# Designing a minibinder for the ribonuclease P protein component of Cytophagia

Target sequence: MNYRLPKSERLHADKLIKELFNEGSSFFLYPFKVQFIVKKDQGSGTSEVLFSVSKKKIKKAVGRNFVKRRMREAYRLNKGLIPSTAPAMCIGLIYVSSDLMEFSEIETKIIMALKKLASIVSEN

Starting binder: MTREEFFDIALEIAEEYAKKHGYSLSGLEGHILYKEKYDTTHWKVYDENGKLLDRFTVRRPPQ

Modelled complex:
Amino acid sequence: MNYRLPKSERLHADKLIKELFNEGSSFFLYPFKVQFIVKKDQGSGTSEVLFSVSKKKIKKAVGRNFVKRRMREAYRLNKGLIPSTAPAMCIGLIYVSSDLMEFSEIETKIIMALKKLASIVSEN
Amino acid sequence: MTREEFFDIALEIAEEYAKKHGYSLSGLEGHILYKEKYDTTHWKVYDENGKLLDRFTVRRPPQ
Repeated sequence: MNYRLPKSERLHADKLIKELFNEGSSFFLYPFKVQFIVKKDQGSGTSEVLFSVSKKKIKKAVGRNFVKRRMREAYRLNKGLIPSTAPAMCIGLIYVSSDLMEFSEIETKIIMALKKLASIVSEN
Repeated sequence: MTREEFFDIALEIAEEYAKKHGYSLSGLEGHILYKEKYDTTHWKVYDENGKLLDRFTVRRPPQ
């Protein structure tokens, strides 16, 4: 299983970010708002992920970075729950709790979110 | 307002609803249904054992 999270799997392109938030779909699984869209050019790309932590909920950058690192690690370890045969997606994982949650709790919720994403794209 | 802005407003309303009813936020789940003129969010509250405690909706007002 590949546990790396290379640059190619990180969402950076402004056009794709705008498309994700303007045309994408959303669901919520506390503490995460999950934004996603199937990439328009499915045959040529890998899935790309954006990690965000609400500045409204966590005011200090140190706290936001601490949560973001836990989110990245949880995603990196569990991204294989989305099968490699699934269409490539742009995914936004947005943490909207004021709590600095334990890694195991963050990982549990990210696993739930990834399983839901896998289910949604398998119905295509 | 954008669909993202609506979902954020609906989430705030859902969080307030949960707090008012004494529900834990850890059991709050929601999703949006996109419709041509009106979007709707559907919310569920689960207890720590996964039992469904409540369901409710928040609708996008007409433009």

All structures and binding effects here come from computation, and none from measurement.

## Step 1: Leu4, Lys12, Phe25

Q: What happens when the binder has leucine in place of Glu4, lysine in place of Glu12 and phenylalanine in place of Leu25?

A: Predicted binding is weaker, so the starting design stays. Glu4 and Glu12 form salt bridges with target Lys33 and Lys56, and both bridges disappear, although Leu4 lies against target Phe21 and Lys33. Phe25, like the leucine, touches target Tyr30. Losing charge pairs is a plausible cause.

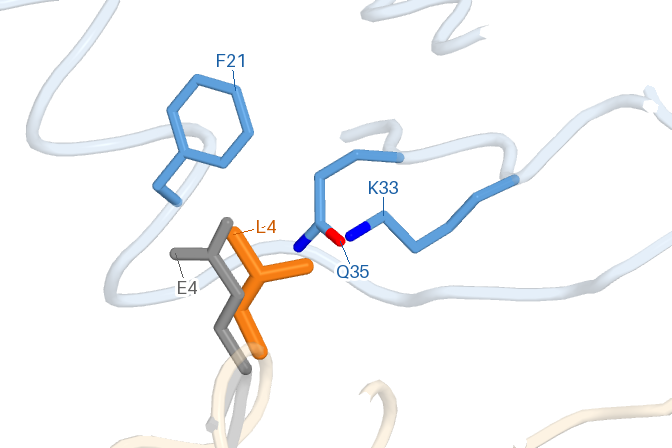
Leucine in place of Glu4 near target Phe21, Lys33 and Gln35, with the old side chain gray, the new one orange and target residues blue. Only one of the repeated predictions is pictured each time, with dashes for its possible hydrogen bonds; the text counts only contacts that most of the models share.

## Step 2: Tyr7, Ser15, Val28

Q: What about tyrosine in place of Phe7, serine in place of Glu15 and valine in place of Leu28?

A: This is expected to be a much weaker binder, and it is dropped. No reliable bound structure emerges, so the new contacts are unknown. Originally, Phe7 and Leu28 both rest on target Phe28, while Glu15 pairs with target Lys57. Any of the three mutations could be responsible.

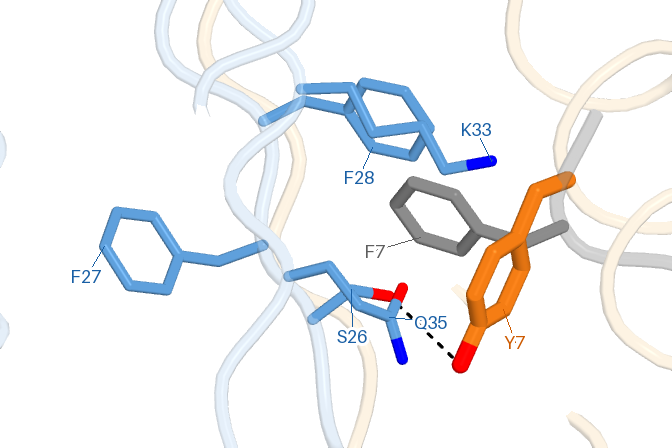
Tyrosine in place of Phe7, with target Ser26, Phe27, Phe28 and Lys33.

## Step 3: Asn21, Asn26

Q: How does the binder fare with asparagine in place of both His21 and Ser26?

A: Predicted binding is stronger, making this the best design so far. In a binder loop, Asn26 keeps the backbone hydrogen bond to target Lys109 and adds one through its side chain, which may help. Position 21 makes no lasting target contact either way.

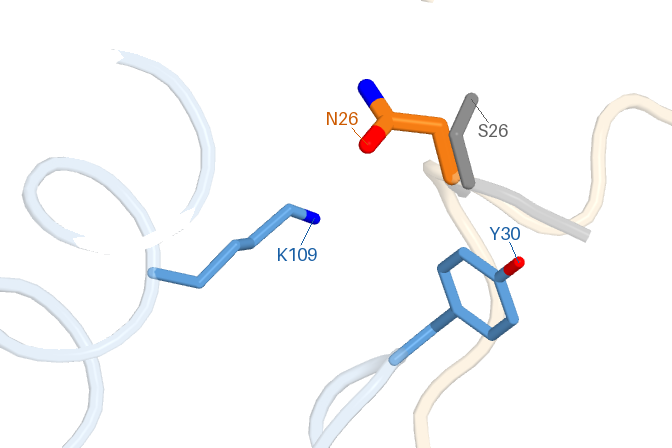
Asparagine in place of Ser26, with target Tyr30 and Lys109.

## Step 4: Arg11, Glu31

Q: What comes of arginine in place of Leu11 and glutamate in place of His31?

A: The result is expected to be a stronger binder, and both mutations are kept. Arginine's long hydrocarbon stem covers target Phe28 and Val96, as leucine does. Glu31 trades histidine's contact with target Phe27 for a salt bridge to target Lys116, a possible source of the gain. Asn26's extra hydrogen bond disappears.

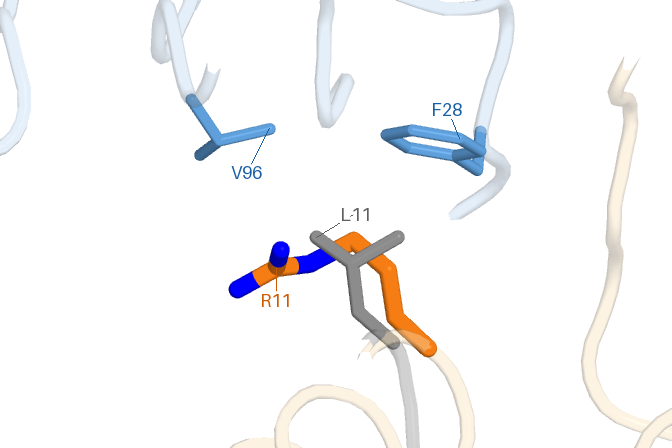
Arginine in place of Leu11, with target Phe28 and Val96.

## Step 5: Ile11, Val18, Asn63

Q: And isoleucine in place of Arg11, valine in place of Ala18 and asparagine in place of Gln63?

A: Predicted binding is stronger, and all three carry forward. Ile11 stays on target Phe28 and touches target Lys33 instead of Val96. A compact nonpolar group may suit that aromatic ring, though positions 18 and 63, neither in steady contact with the target, could contribute indirectly.

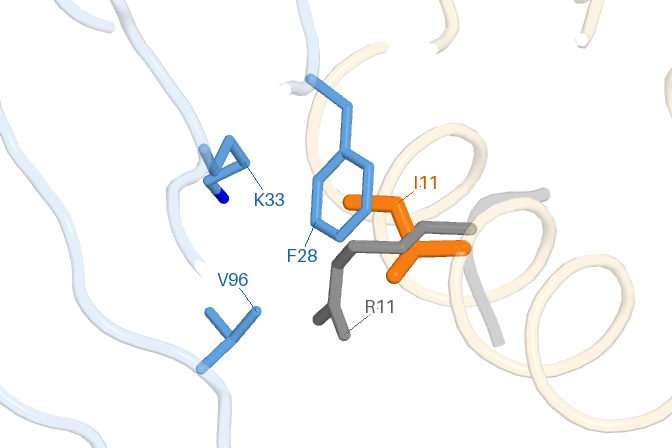
Isoleucine in place of Arg11, with target Phe28, Lys33 and Val96.

## Step 6: Arg12, Ile28, Phe29, Ser30

Q: What follows from arginine in place of Glu12, isoleucine in place of Leu28, phenylalanine in place of Glu29 and serine in place of Gly30?

A: Against the best design so far, predicted binding is weaker, so none is kept. The binder strand retains its backbone bonds to target Phe28 and Tyr30. Ile28 adds packing on target Tyr30, Phe29 reaches target Met112, and Ser30 touches target Phe28. Arg12 loses a faint contact with target Lys56. The mostly added contacts do not explain the decline.

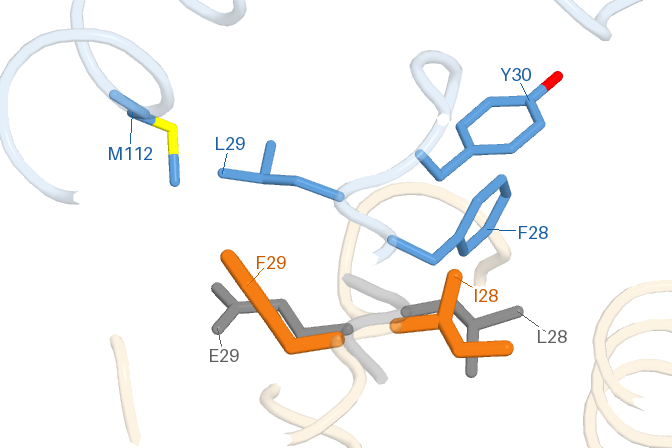
Isoleucine in place of Leu28 and phenylalanine in place of Glu29, with target Phe28, Leu29, Tyr30 and Met112.

## Step 7: Trp29, Tyr31

Q: What is the effect of tryptophan in place of Glu29 and tyrosine in place of Glu31?

A: The pair is expected to give a weaker binder and is discarded. Trp29 keeps the contact with target Leu29 and adds target Lys116. Tyr31 settles on target Phe27, which Glu31 only grazes. Removing negative charge near Lys116 may outweigh the added packing.

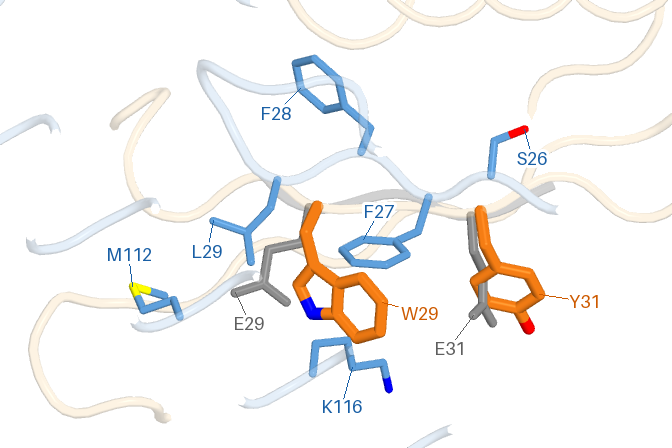
Tryptophan in place of Glu29 and tyrosine in place of Glu31, with target Phe27, Leu29 and Lys116.

## Step 8: Gln11, Gln34

Q: What does glutamine in place of both Ile11 and Tyr34 do?

A: Predicted binding is weaker, and the old residues stay. Gln11 still meets target Phe28 but leaves target Lys33, and Gln34 loses tyrosine's light contact with target Gly24, Ser25 and Ser26. Binder Phe7 also slips off target Phe28, so poorer coverage of that ring may matter.

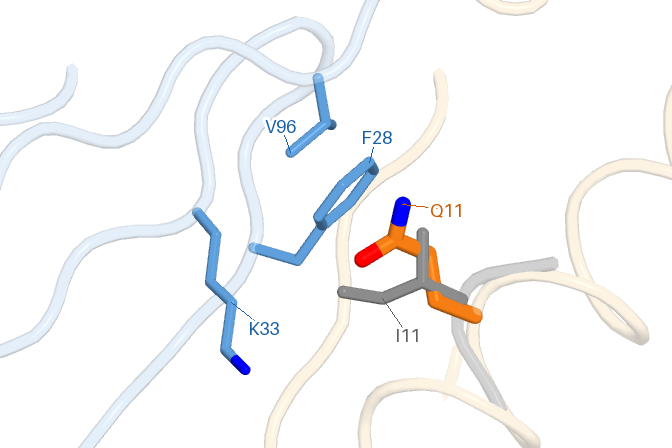
Glutamine in place of Ile11, with target Phe28, Lys33 and Val96.

## Step 9: Asp4, Glu8, Ile41, Arg62

Q: How about aspartate in place of Glu4, glutamate in place of Asp8, isoleucine in place of Thr41 and arginine in place of Pro62?

A: This is expected to be a stronger binder and becomes the best design so far. Both salt bridges to target Lys33 go: Asp4 only brushes it, and Glu8 grazes target Lys56. Positions 41 and 62 make no steady target contact. Binder Arg3, however, gains hydrogen bonds to the backbone of target Asn22 and Gly24, which may compensate.

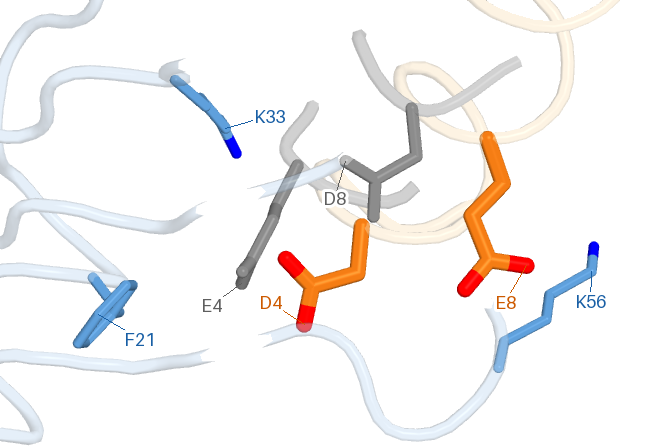
Aspartate in place of Glu4 and glutamate in place of Asp8, with target Phe21, Lys33 and Lys56.

## Step 10: Leu3, Tyr4, Val26, Ser32

Q: What happens with leucine in place of Arg3, tyrosine in place of Asp4, valine in place of Asn26 and serine in place of Ile32?

A: Predicted binding is far weaker, and the set is dropped. Leucine cannot make Arg3's side-chain hydrogen bonds, and little Ser32 gives up most of isoleucine's packing against target Ser26, Phe27 and Lys33. These losses probably outweigh Tyr4's new contacts with target Phe21 and Lys33. Val26 keeps the backbone bond to target Lys109.

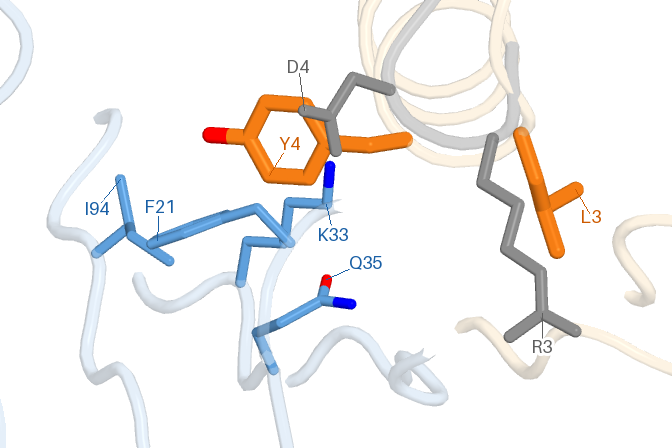
Tyrosine in place of Asp4 and leucine in place of Arg3, with target Phe21, Lys33 and Gln35, the old binder overlaid on the new pose.

## Step 11: Phe3, Arg7

Q: What about phenylalanine in place of Arg3 and arginine in place of Phe7?

A: A much weaker binder is expected, so neither stays. The binder shifts, and Phe3 has no lasting target contact. Arg7 hydrogen-bonds to target Gln35 but loses Phe7's packing on target Phe28 and Val96, and brings positive charge beside target Lys33. Repulsion and lost anchors are both plausible causes.

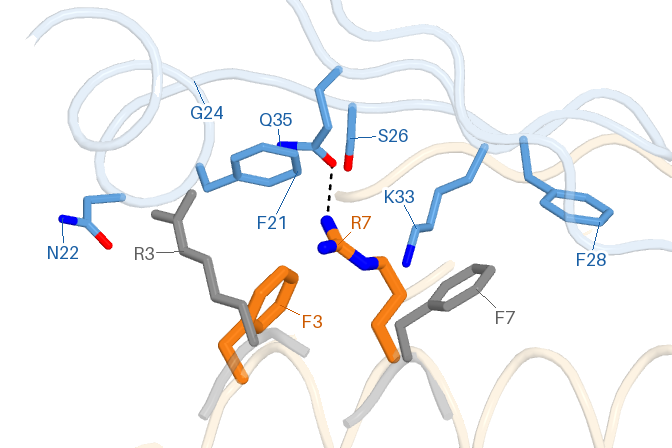
Arginine in place of Phe7 and phenylalanine in place of Arg3, with target Asn22, Gly24, Phe28 and Lys33.

## Step 12: Tyr12, Ile30

Q: Where do tyrosine in place of Glu12 and isoleucine in place of Gly30 lead?

A: Predicted binding is much weaker, and both are discarded. Tyr12 loses the salt bridge to target Lys56. Ile30 keeps the backbone bond to target Phe28 and packs against it, while binder Trp43 loses that ring. A side chain here may crowd out useful neighbors.

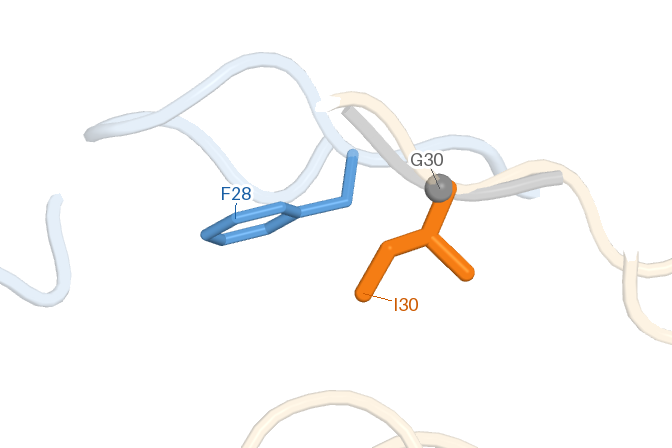
Isoleucine in place of Gly30, with target Phe28.

## Step 13: Lys25, Glu26

Q: What results from lysine in place of Leu25 and glutamate in place of Asn26?

A: The design is expected to be a weaker binder and is set aside. Both new residues touch target Tyr30, and the backbone bond to target Lys109 survives. Glu26, though, sits near target Glu105, where like charges may repel.

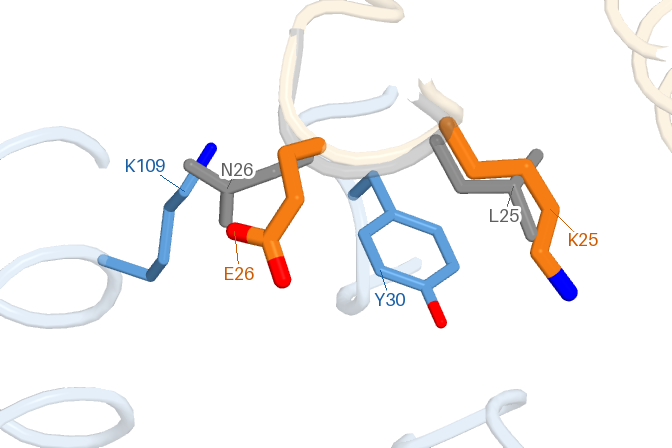
Glutamate in place of Asn26 and lysine in place of Leu25, with target Tyr30 and Lys109.

## Step 14: Leu4, His34

Q: What about leucine in place of Asp4 and histidine in place of Tyr34?

A: Predicted binding is essentially unchanged, so the best design so far stands. Leu4 loses a marginal contact with target Lys33. His34 only skims target Ser26, where tyrosine packs and hydrogen-bonds. Neither original interaction appears essential.

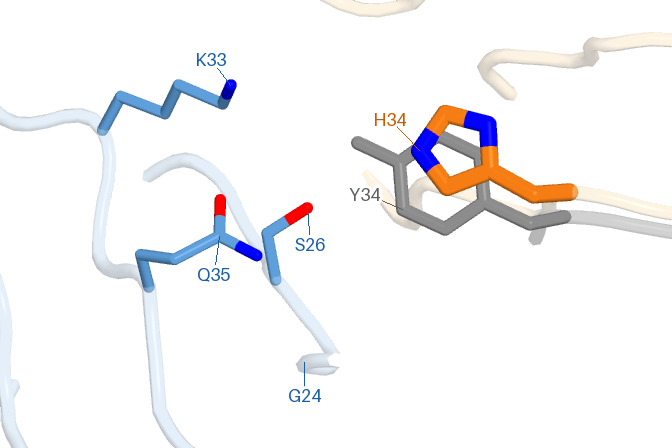
Histidine in place of Tyr34, with target Gly24, Ser26 and Lys33.

## Step 15: Trp8, Ile25

Q: What do tryptophan in place of Glu8 and isoleucine in place of Leu25 bring?

A: Binding is expected to stay about level, and neither is adopted. Ile25 preserves the contact with target Tyr30. Trp8 spreads over target Ser54, Lys56, Lys57 and Val96, far beyond glutamate's reach, but this largely polar patch may offer a big ring little reward.

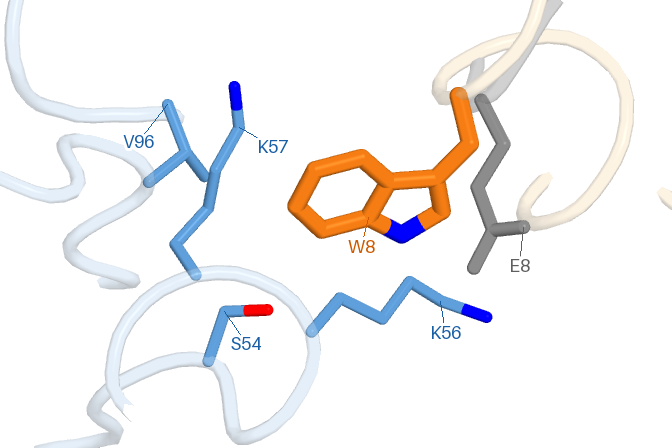
Tryptophan in place of Glu8, with target Ser54, Lys56, Lys57 and Val96.

## Step 16: Glu19, Asp26

Q: How does the binder respond to glutamate in place of Lys19 and aspartate in place of Asn26?

A: Predicted binding is weaker, so both are dropped. Asp26 adds a salt bridge to the existing backbone bond with target Lys109, and position 19 has no steady target contact before or after. These contacts leave the loss unexplained.

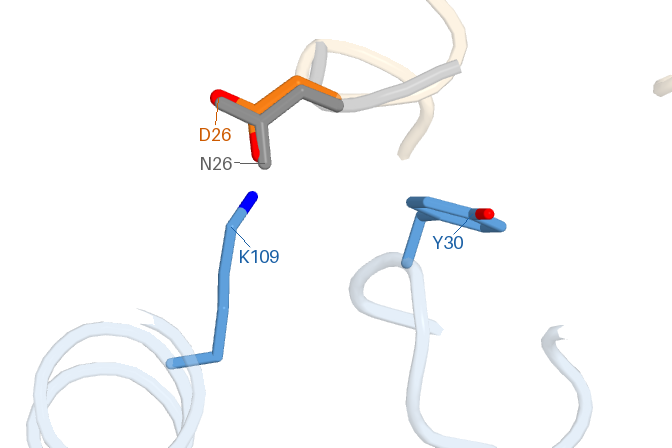
Aspartate in place of Asn26, with target Tyr30 and Lys109.

## Step 17: Tyr26, Tyr30

Q: What happens with tyrosine in place of both Asn26 and Gly30?

A: This is expected to be a far weaker binder and is not kept. Binder Tyr26 packs against target Met101 and Lys109, and binder Tyr30 against target Ser26, Phe27 and Phe28. The binder shifts, however, with Phe7 leaving target Phe28 and Arg3 losing target Gly24. The added bulk probably displaces these anchors.

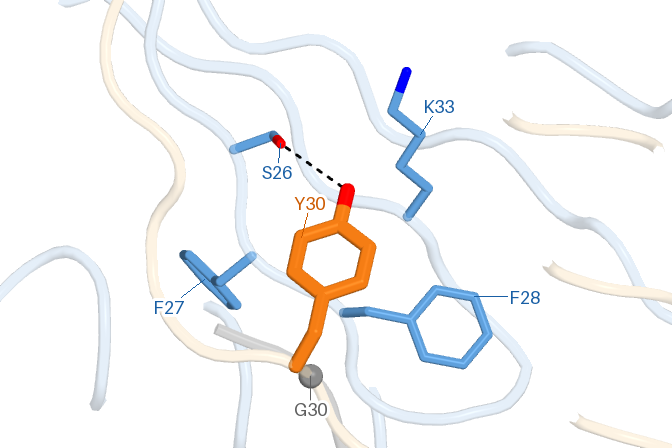
Tyrosine in place of Gly30, with target Ser26, Phe27, Phe28 and Lys33.

## The resulting design

The best design overall comes from step 9 and combines the mutations of steps 3, 4, 5 and 9. It is expected to be a much stronger binder than the starting design, and its interface is modelled with confidence.

Final binder: MTRDEFFEIAIEIAEEYVKKNGYSLNGLEGEILYKEKYDTIHWKVYDENGKLLDRFTVRRPRN

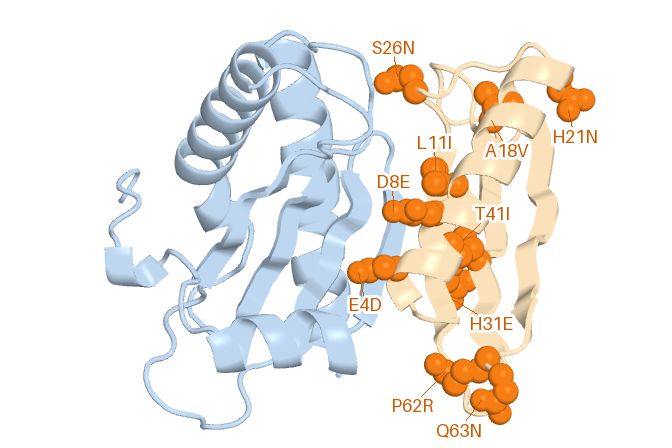
The final complex, with the target pale blue, the binder pale orange and side chains that differ from the start as orange spheres.

## What this target wants from a binder

The predictions favor a binder strand whose Leu28 and Gly30 pair, backbone to backbone, with target Tyr30 and Phe28. Nonpolar binder residues Phe7, Ile11, Leu28 and Trp43 surround target Phe28, with Ile32 packing nearby and Leu25 on target Tyr30.

Around this core, they favor binder Glu12 and Glu15 facing target Lys56 and Lys57, Arg3 bonding to the backbone of target Asn22 and Gly24, and neutral Asn26 beside target Lys109. Binder positions 4, 8 and 34 accept some variation.

Since mutations come in groups, individual blame is uncertain. Still, the predictions argue against replacing the binder's Phe7, Arg3 or Glu12, adding a side chain at position 30, placing acids or bulk at 26, or putting aromatic rings at 29 and 31. Extra contacts alone do not reliably strengthen predicted binding.